Nanobody substitutions against a DUF1488 family protein

The target, a DUF1488 family protein from Sphingomonas gei (possibly a single domain of it), has the sequence: MTADQLEIDTRSVFDNIDARQVEFEAEVDGDDYQFAVQYSVLEALTGEAPDGDAEIKFNQMIDAVKDASLAALSRDSDREIIVVSENDLDQ

The starting nanobody (VHH) has the sequence: QVQLQESGGGLVQAGGSLRLSCAASAALDDFRVVGWYRQAPGKERAAAAAARRDGGTQAADSVKGRFTISRDNAKNTVYLQMNSLKPEDTAVYYCAAIPVNSIGDVYWGQGTQVTVSS

A model of the two together, with the target as the first chain:
């Protein structure tokens, strides 16, 4: 899976601490989508739960995050917000 | 390429205070996040505090109430005010920054040593 298929609006990236997720908007095939990457995904990728550093972990693992986000989108594209979970990491 | 330079580390007695500085080679508004990590001997590098471009700040639970992050846009510098220091705060402290227009890039400084004696 390549970064070309998911184009993140870098200004939209937001660490939602209360919801324990990193949110962003991205364009896929000319359509805009809202994504929420759960902290549990970042923990699975890095081995440590986010603690004030979720956005750093998000950036650190961006290729895997993009792949998981595309998998989540393929699974359930009808949602207002595409939630990316650990199940999307094995795609 | 962004360069970050930490300073202000040193030796301090428990209960004391230090202020660390992170001077950036670019305007602070060019970063979405600037933060401080620390690495104690034999441990993984861990987050201490972070400041977002919108003015929001966060601190790790272990330092909440004791460490305060702030910024001086005129000097392109981010500060970490460290109060009520404990021996377990002994670590190399690193500045990290994420550019506002970049995904996948995290820039690191070289680190500054903080040693808290009993």
């Amino acid at each position: 899976m390549t970064a070309d298929q998911l184009e993140i609006d870098t200004r939209s990236v937001f660490d939602n601490i209360d919801a324990r997720q990193v949110e962003f908007e991205a364009e896929v095939d000319g359509d805009d989508y809202q994504f929420a990457v759960q902290y549990s995904v970042l923990e699975a990728l890095t081995g440590e739960a986010p603690d004030g550093d979720a956005e750093i972990k998000f950036n650190q693992m961006i290729d895997a995050v993009k792949d998981a986000s595309l998998a989540a989108l393929s699974r359930d594209s009808d949602r207002e917000i595409i939630v990316v979970s650990e199940n999307d990491l094995d795609q | 390429q962004v360069q970050l330079q930490e300073s202000g580390g040193g030796l301090v007695q428990a209960g004391g205070s230090l202020r660390l500085s992170c001077a950036a080679s670019a305007a602070l508004d060019d970063f979405r996040v600037v933060g401080w990590y620390r690495q104690a001997p034999g441990k993984e590098r861990a987050a201490a505090a972070a400041a977002r471009r919108d003015g929001g700040t966060q601190a790790a639970d272990s330092v909440k109430g004791r460490f305060t992050i702030s910024r001086d846009n005129a000097k392109n510098t981010v500060y970490l005010q460290m109060n009520s220091l404990k021996p377990e705060d002994t670590a190399v402290y690193y500045c990290a920054a994420i550019p506002v227009n970049s995904i996948g890039d995290v820039y690191w400084g070289q680190g500054t040593q903080v040693t808290v004696s009993s």

The site combines helical target residues, including Thr10, Glu55, Ile56, Asn59 and Ile62, with loop residues such as Ile8, Val13, Gly52 and Asp53. The nanobody meets it with all three CDRs and part of its framework. Numbering runs sequentially along each chain and follows no antibody scheme. All structures here are computed, and every effect on binding is a prediction drawn from them. Each round modifies the template, meaning the best design so far.

Round 1. Changing valine 106 to threonine in CDR3 gives a large increase in predicted affinity. Val106 packs against target Ile56, whereas the similarly sized threonine hydrogen-bonds to target Asn59. Nanobody Trp108 picks up Ile56, and contact with target Gly52 passes from nanobody Gln58 to Ala47. A hydroxyl suits the Asn59 amide and plausibly helps in this setting, although the surrounding shifts may contribute. Thr106 enters the template.

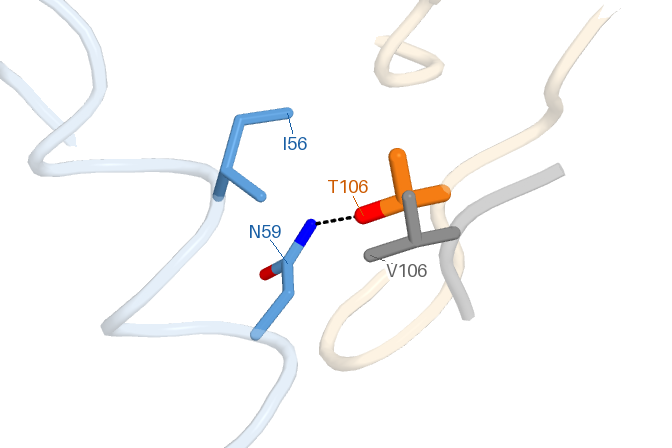
Valine 106 to threonine beside target Ile56 and Asn59, with the old side chain gray, the new one orange and target residues blue. In every panel, a dashed line is a polar contact in that particular model; only those that persist from model to model count as bonds in the text.

Round 2. With arginine 32 to lysine in CDR1, predicted affinity decreases sharply. Arg32 forms a salt bridge with target Glu55, packs on Val13 and hydrogen-bonds to the Thr10 backbone. The lysine variant yields no reliable binding arrangement. Lysine keeps the charge but lacks the broad guanidinium group, which this template may need to engage several partners at once. Arg32 stays.

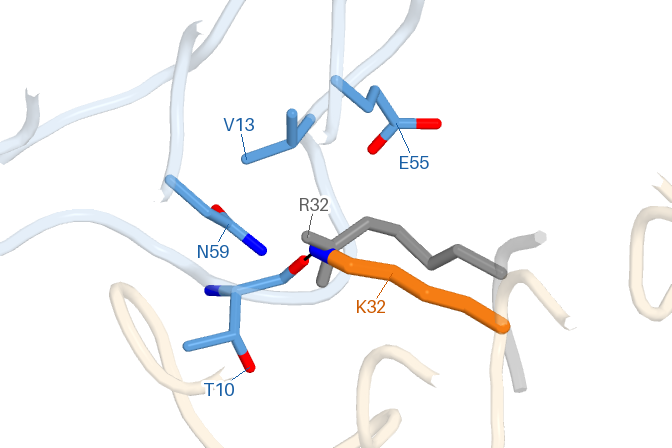
Arginine 32 to lysine, with target Thr10, Val13, Glu55 and Asn59.

Round 3. Alanine 50 to serine and aspartate 54 to glycine in CDR2, together with serine 102 to arginine in CDR3, leave predicted affinity about the same. Ser50 grazes target Gly52, Gly54 gives up a faint contact with target Phe14, and residue 102 remains at the fringe of target Thr10. Nanobody Gln58 regains Gly52. These changes are all marginal, though opposing effects could be hidden among them. None is kept.

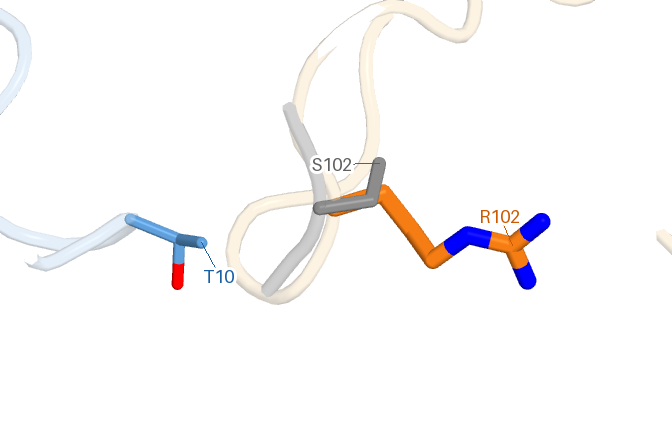
Serine 102 to arginine near target Thr10.

Round 4. Valine 100 to leucine in CDR3 makes no appreciable difference to predicted affinity. Both residues pack against target Arg11 and hydrogen-bond to Thr10 through their own backbone. That bond needs no particular side chain, and the extra carbon finds no new partner. The template keeps Val100.

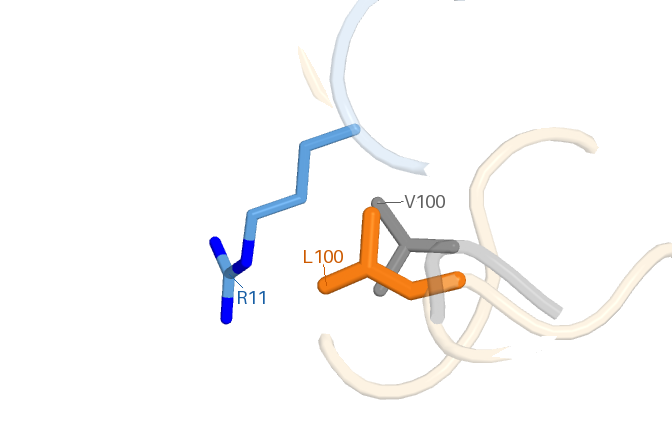
Valine 100 to leucine beside target Arg11.

Round 5. Arginine 53 to phenylalanine in CDR2 is combined with isoleucine 103 to arginine and glycine 104 to phenylalanine in CDR3, and predicted affinity decreases greatly. Phe53 removes a positive charge near target Arg11 but makes no stable contact. Ile103 packs on target Ile8, Thr10 and Ile62, a largely nonpolar patch that Arg103 abandons. Phe104 covers that patch and reaches target Phe58 and Asn59, but the backbone hydrogen bonds from nanobody residues 104 and 105 to Asn59 disappear. A rearranged CDR3 is a likely cost, though no one substitution can be blamed. All three are dropped.

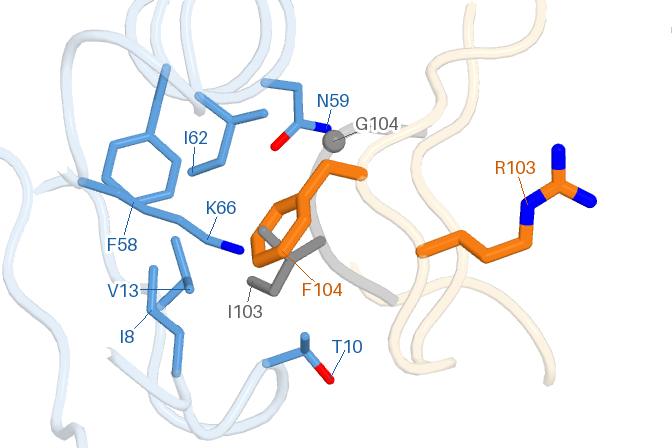
Isoleucine 103 to arginine and glycine 104 to phenylalanine, with target residues including Ile8, Thr10, Phe58, Asn59 and Ile62.

Round 6. On changing serine 102 to alanine, predicted affinity decreases. Either side chain only brushes target Thr10, so the contacts do not account for the result. Ser102 is retained.

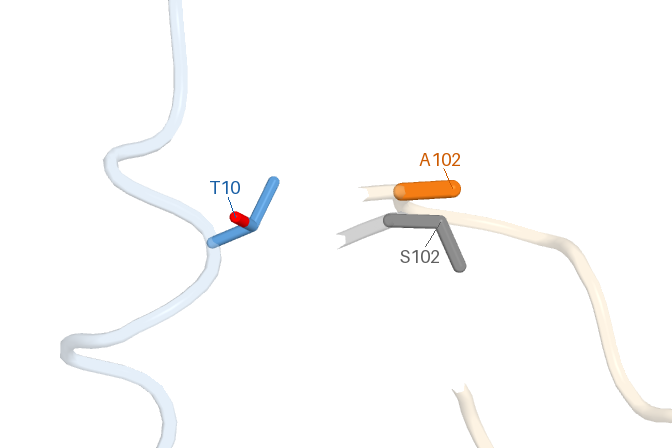
Serine 102 to alanine near target Thr10.

Round 7. Glycine 35 to valine in CDR1 leaves predicted affinity essentially level. Glycine has no lasting target contact, while valine packs against target Asp53 and Ile56. Nanobody Tyr37 gains a hydrogen bond to Asp53, Gln58 gains one to target Asp51, and Ala50 replaces Ala47 against target Gly52. Gln58 also leaves target Ile17, and nanobody Arg53 moves clear of target Arg11. Valine evidently fits, but the exchange brings no net benefit here, and the template keeps Gly35.

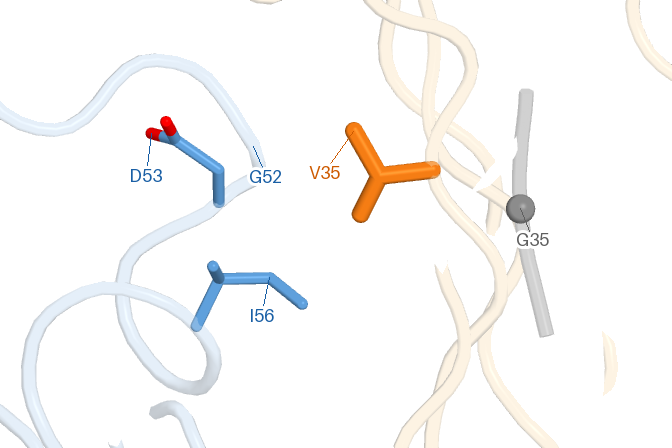
Glycine 35 to valine, with target Gly52, Asp53 and Ile56.

Round 8. Serine 102 to leucine decreases predicted affinity. Leucine hardly reaches target Thr10, just like serine. New contacts elsewhere, including hydrogen bonds from nanobody Arg52 to the target Asp15 backbone and from the nanobody Asp61 backbone to target Asp51, do not explain a loss. Alanine and leucine both fare worse while the combination containing arginine does not, so this position may prefer a polar side chain. Serine stays.

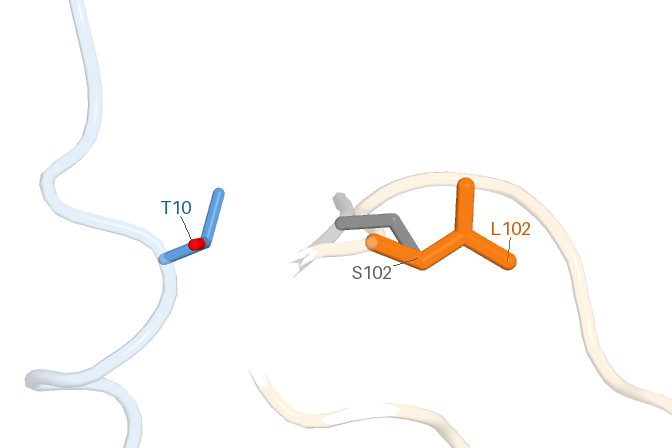
Serine 102 to leucine near target Thr10.

Round 9. After alanine 50 to threonine, predicted affinity is roughly unchanged. Ala50 has no regular partner, and the threonine hydroxyl adds a hydrogen bond to the backbone of target Gly52. Nanobody Gln58 takes over packing on Gly52 from Ala47. The new bond may do little more than replace one to water. Ala50 remains in the template.

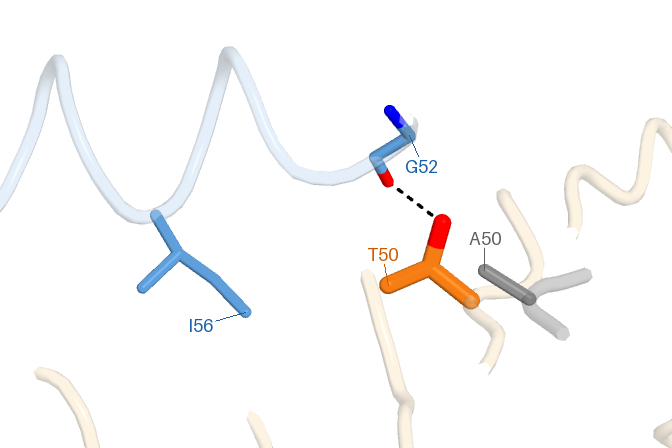
Alanine 50 to threonine, with target Gly52 and Ile56.

Round 10. Three CDR3 substitutions, valine 100 to isoleucine, isoleucine 103 to leucine and threonine 106 to valine, together decrease predicted affinity. Ile100 loses the backbone hydrogen bond to target Thr10 and the packing on Arg11. Leu103 keeps the same three partners as isoleucine. Val106 returns to target Ile56 and gives up the Asn59 hydrogen bond, while nanobody Gly104 loses its bond to Asn59 and Trp108 leaves Ile56. New hydrogen bonds from nanobody Arg32, Tyr37 and Asp61 apparently do not compensate. Undoing round 1 probably contributes, but its share is not isolated. The template is unchanged.

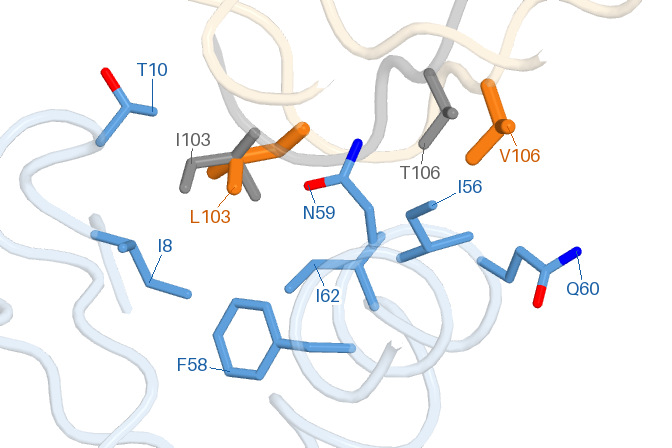
Isoleucine 103 to leucine and threonine 106 to valine, with target residues including Ile8, Thr10, Ile56, Asn59 and Ile62.

Round 11. Shortening isoleucine 103 to valine increases predicted affinity. Valine packs on the same target residues, Ile8, Thr10 and Ile62, so the contacts alone offer no explanation. Perhaps a branched side chain with one carbon fewer sits more comfortably on this patch. Val103 joins Thr106 in the template.

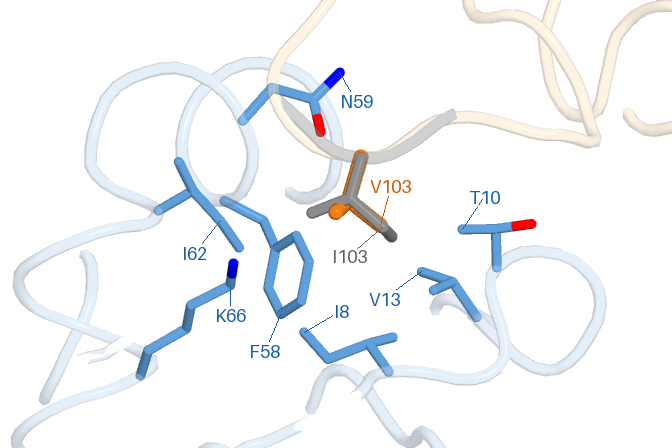
Isoleucine 103 to valine, with target residues including Ile8, Thr10 and Ile62.

Round 12. Arginine 32 to lysine, now alongside Val103, causes a steep decrease in predicted affinity. As in round 2, no dependable pose emerges to replace the one in which Arg32 links target Thr10, Val13 and Glu55. The smaller residue at 103 does not make lysine acceptable, and arginine stays.

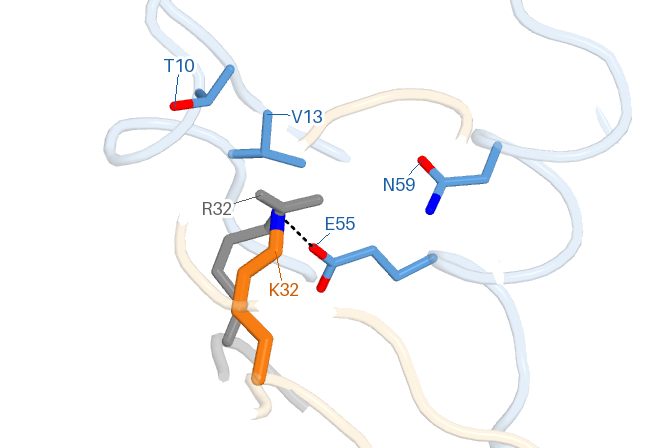
Arginine 32 to lysine in the Val103 template, with target Thr10, Val13, Glu55 and Asn59.

Round 13. Arginine 32 to lysine, aspartate 54 to glycine and valine 103 to isoleucine are applied together. Predicted affinity decreases heavily. The complex cannot be placed with confidence, so no new contacts can be read. Lys32 alone has this effect on the same template, making it the likeliest cause, and the other two substitutions fail to rescue it. None is carried forward.

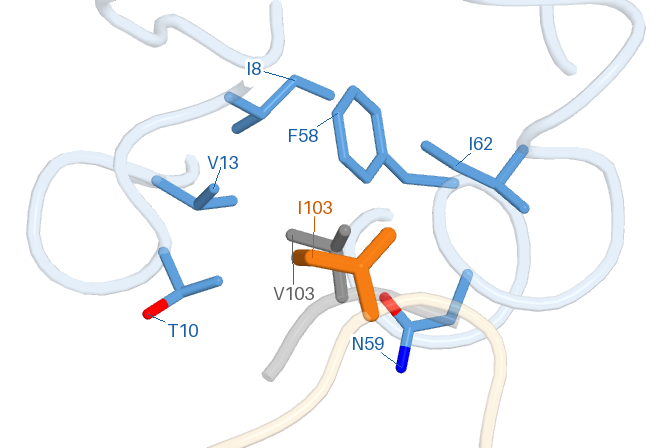
Valine 103 to isoleucine, with target residues including Ile8, Thr10 and Ile62.

Round 14. With arginine 32 to lysine, glycine 35 to valine and threonine 106 to valine, predicted affinity increases. Lys32 keeps the salt bridge to target Glu55 and hydrogen-bonds to the backbone of Val13 instead of Thr10. Val35 packs on target Asp53 and Ile56, and Val106 trades its hydrogen bond for packing on Ile56, Asn59 and Gln60. Nanobody Val33 shifts from Glu55 to Ile56. As in round 7, nanobody Tyr37 bonds to Asp53, Ala50 replaces Ala47 on Gly52, and Arg53 leaves target Arg11. Three valines now meet Ile56, and this nonpolar cluster may support a seating that suits lysine. None of these substitutions helps in its earlier settings, so the credit belongs to the combination. All three enter the template.

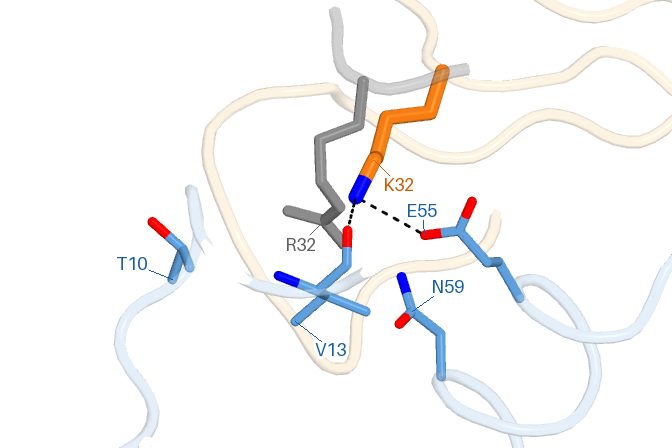
Arginine 32 to lysine, shown with target Thr10, Val13, Glu55 and Asn59.

Round 15. Predicted affinity holds about steady with aspartate 105 to leucine in CDR3. The Asp105 backbone hydrogen-bonds to target Asn59, whereas Leu105 makes only a glancing contact there. Neither that bond nor the negative charge appears essential in this template. Asp105 is kept.

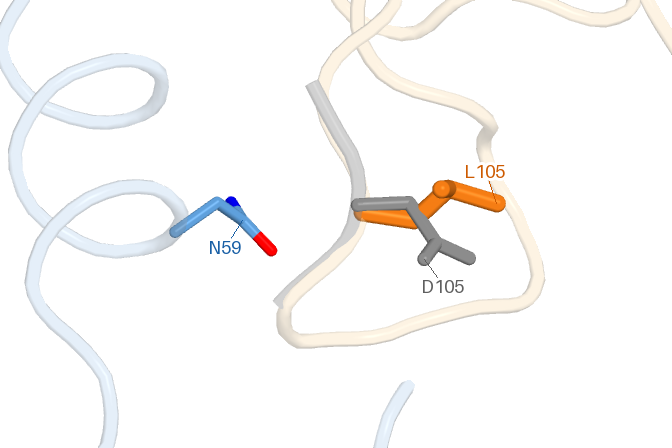
Aspartate 105 to leucine beside target Asn59.

Round 16. Lysine 32 to arginine and valine 33 to tyrosine in CDR1, plus asparagine 101 to glycine in CDR3, produce a major decrease in predicted affinity. No trustworthy pose results. In the template, Lys32 pairs with target Glu55, Val33 packs on Ile56 and Asn101 skims Thr10. Tyrosine could crowd the valine cluster, glycine could loosen CDR3, or arginine could fit this seating poorly, and the round cannot separate these possibilities. The template stands.

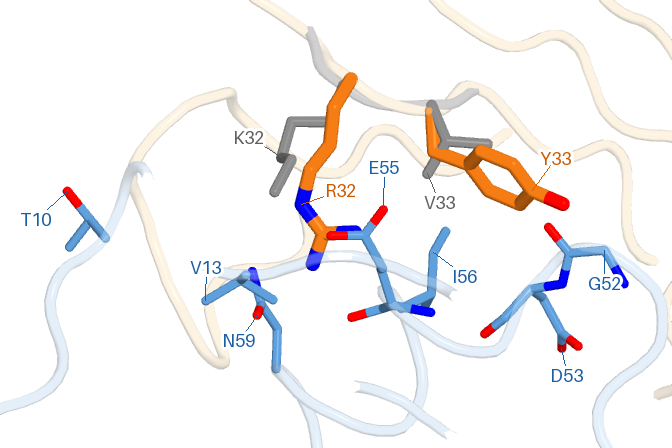
Lysine 32 to arginine and valine 33 to tyrosine, laid onto the template's pose, with target residues including Val13, Glu55 and Ile56.

Round 17. When valine 33 to proline, alanine 50 to valine and valine 103 to alanine are combined, predicted affinity decreases by a wide margin. Pro33 retains only a trace of contact with target Ile56. Ala103 loses the packing on target Ile8 and Thr10, merely grazing Thr10, Asn59 and Ile62. Val50 still meets target Gly52, but nanobody Gln58 no longer does. Thinner packing at two nonpolar patches plausibly outweighs a new hydrogen bond from nanobody Asn101 to target Arg11. The set is discarded.

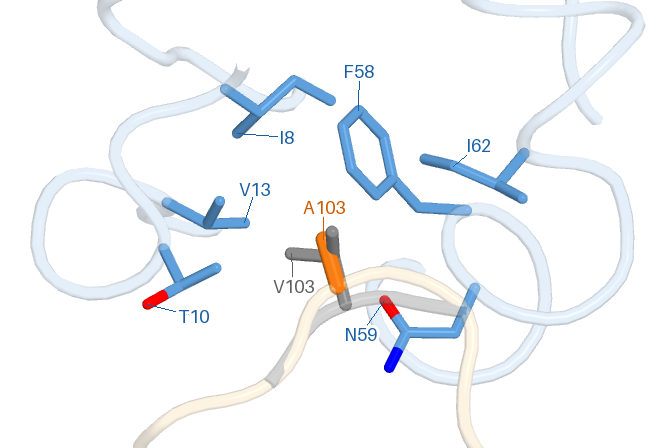
Valine 103 to alanine, with target residues including Ile8, Thr10, Asn59 and Ile62.

Round 18. Alanine 50 to glutamine decreases predicted affinity. Gln50 still packs on target Gly52, but nanobody Gln58 loses both its Gly52 contact and its hydrogen bond to target Asp51, and Val106 comes off target Ile56. Since serine and threonine are tolerated in an earlier template, length seems a likelier problem than polarity. Ala50 stays.

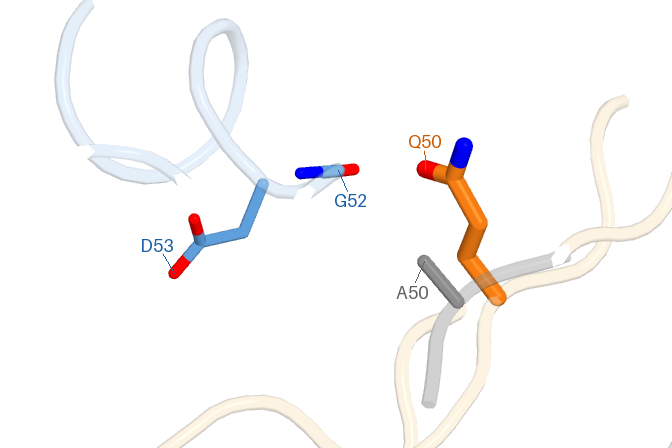
Alanine 50 to glutamine, with target Gly52 and Asp53.

The best design overall is the round 14 template. It differs from the start by Lys32, Val35 and Val103, with position 106 back at valine. Its modeled interface is confident, and its predicted affinity is far above that of the starting nanobody.

Its sequence is: QVQLQESGGGLVQAGGSLRLSCAASAALDDFKVVVWYRQAPGKERAAAAAARRDGGTQAADSVKGRFTISRDNAKNTVYLQMNSLKPEDTAVYYCAAIPVNSVGDVYWGQGTQVTVSS

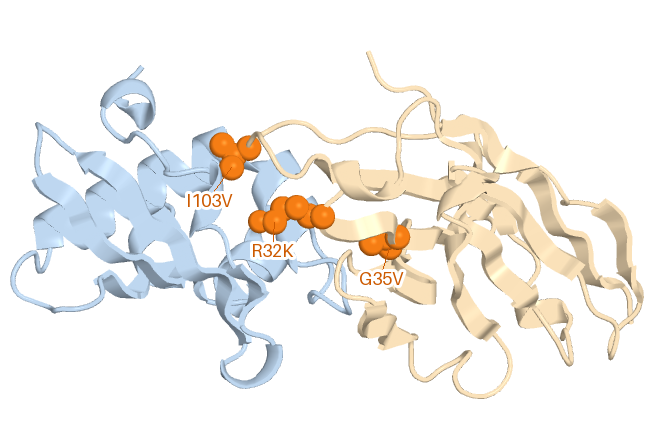
The final complex, with the target pale blue, the nanobody pale orange and side chains that differ from the start as orange spheres.

For this target, the predictions favor compact nonpolar side chains around its Ile56, supplied by nanobody Val33, Val35, Ile98 and Val106 together with the Tyr37 ring. At the target's Ile8 and Thr10 patch, they favor valine at nanobody position 103 over isoleucine, and the variants carrying leucine, alanine or arginine there all fare worse, albeit with other substitutions present.

Around this packing, the favored designs place a positive residue at 32 against target Glu55, and the best has hydrogen bonds from Tyr37 to target Asp53 and from Gln58 to target Asp51. Positions 32, 35 and 106 are best chosen together: arginine works with Gly35 and Thr106, while lysine succeeds only alongside Val35 and Val106.

The predictions argue against a long side chain at 50, nonpolar replacements for Ser102, and lysine at 32 without its companions. Tyrosine or proline at 33 and phenylalanine at 104 are suspect, though seen only in combinations. Leucine at 100 or 105 is tolerated without benefit, and an added contact does not by itself mean higher predicted affinity.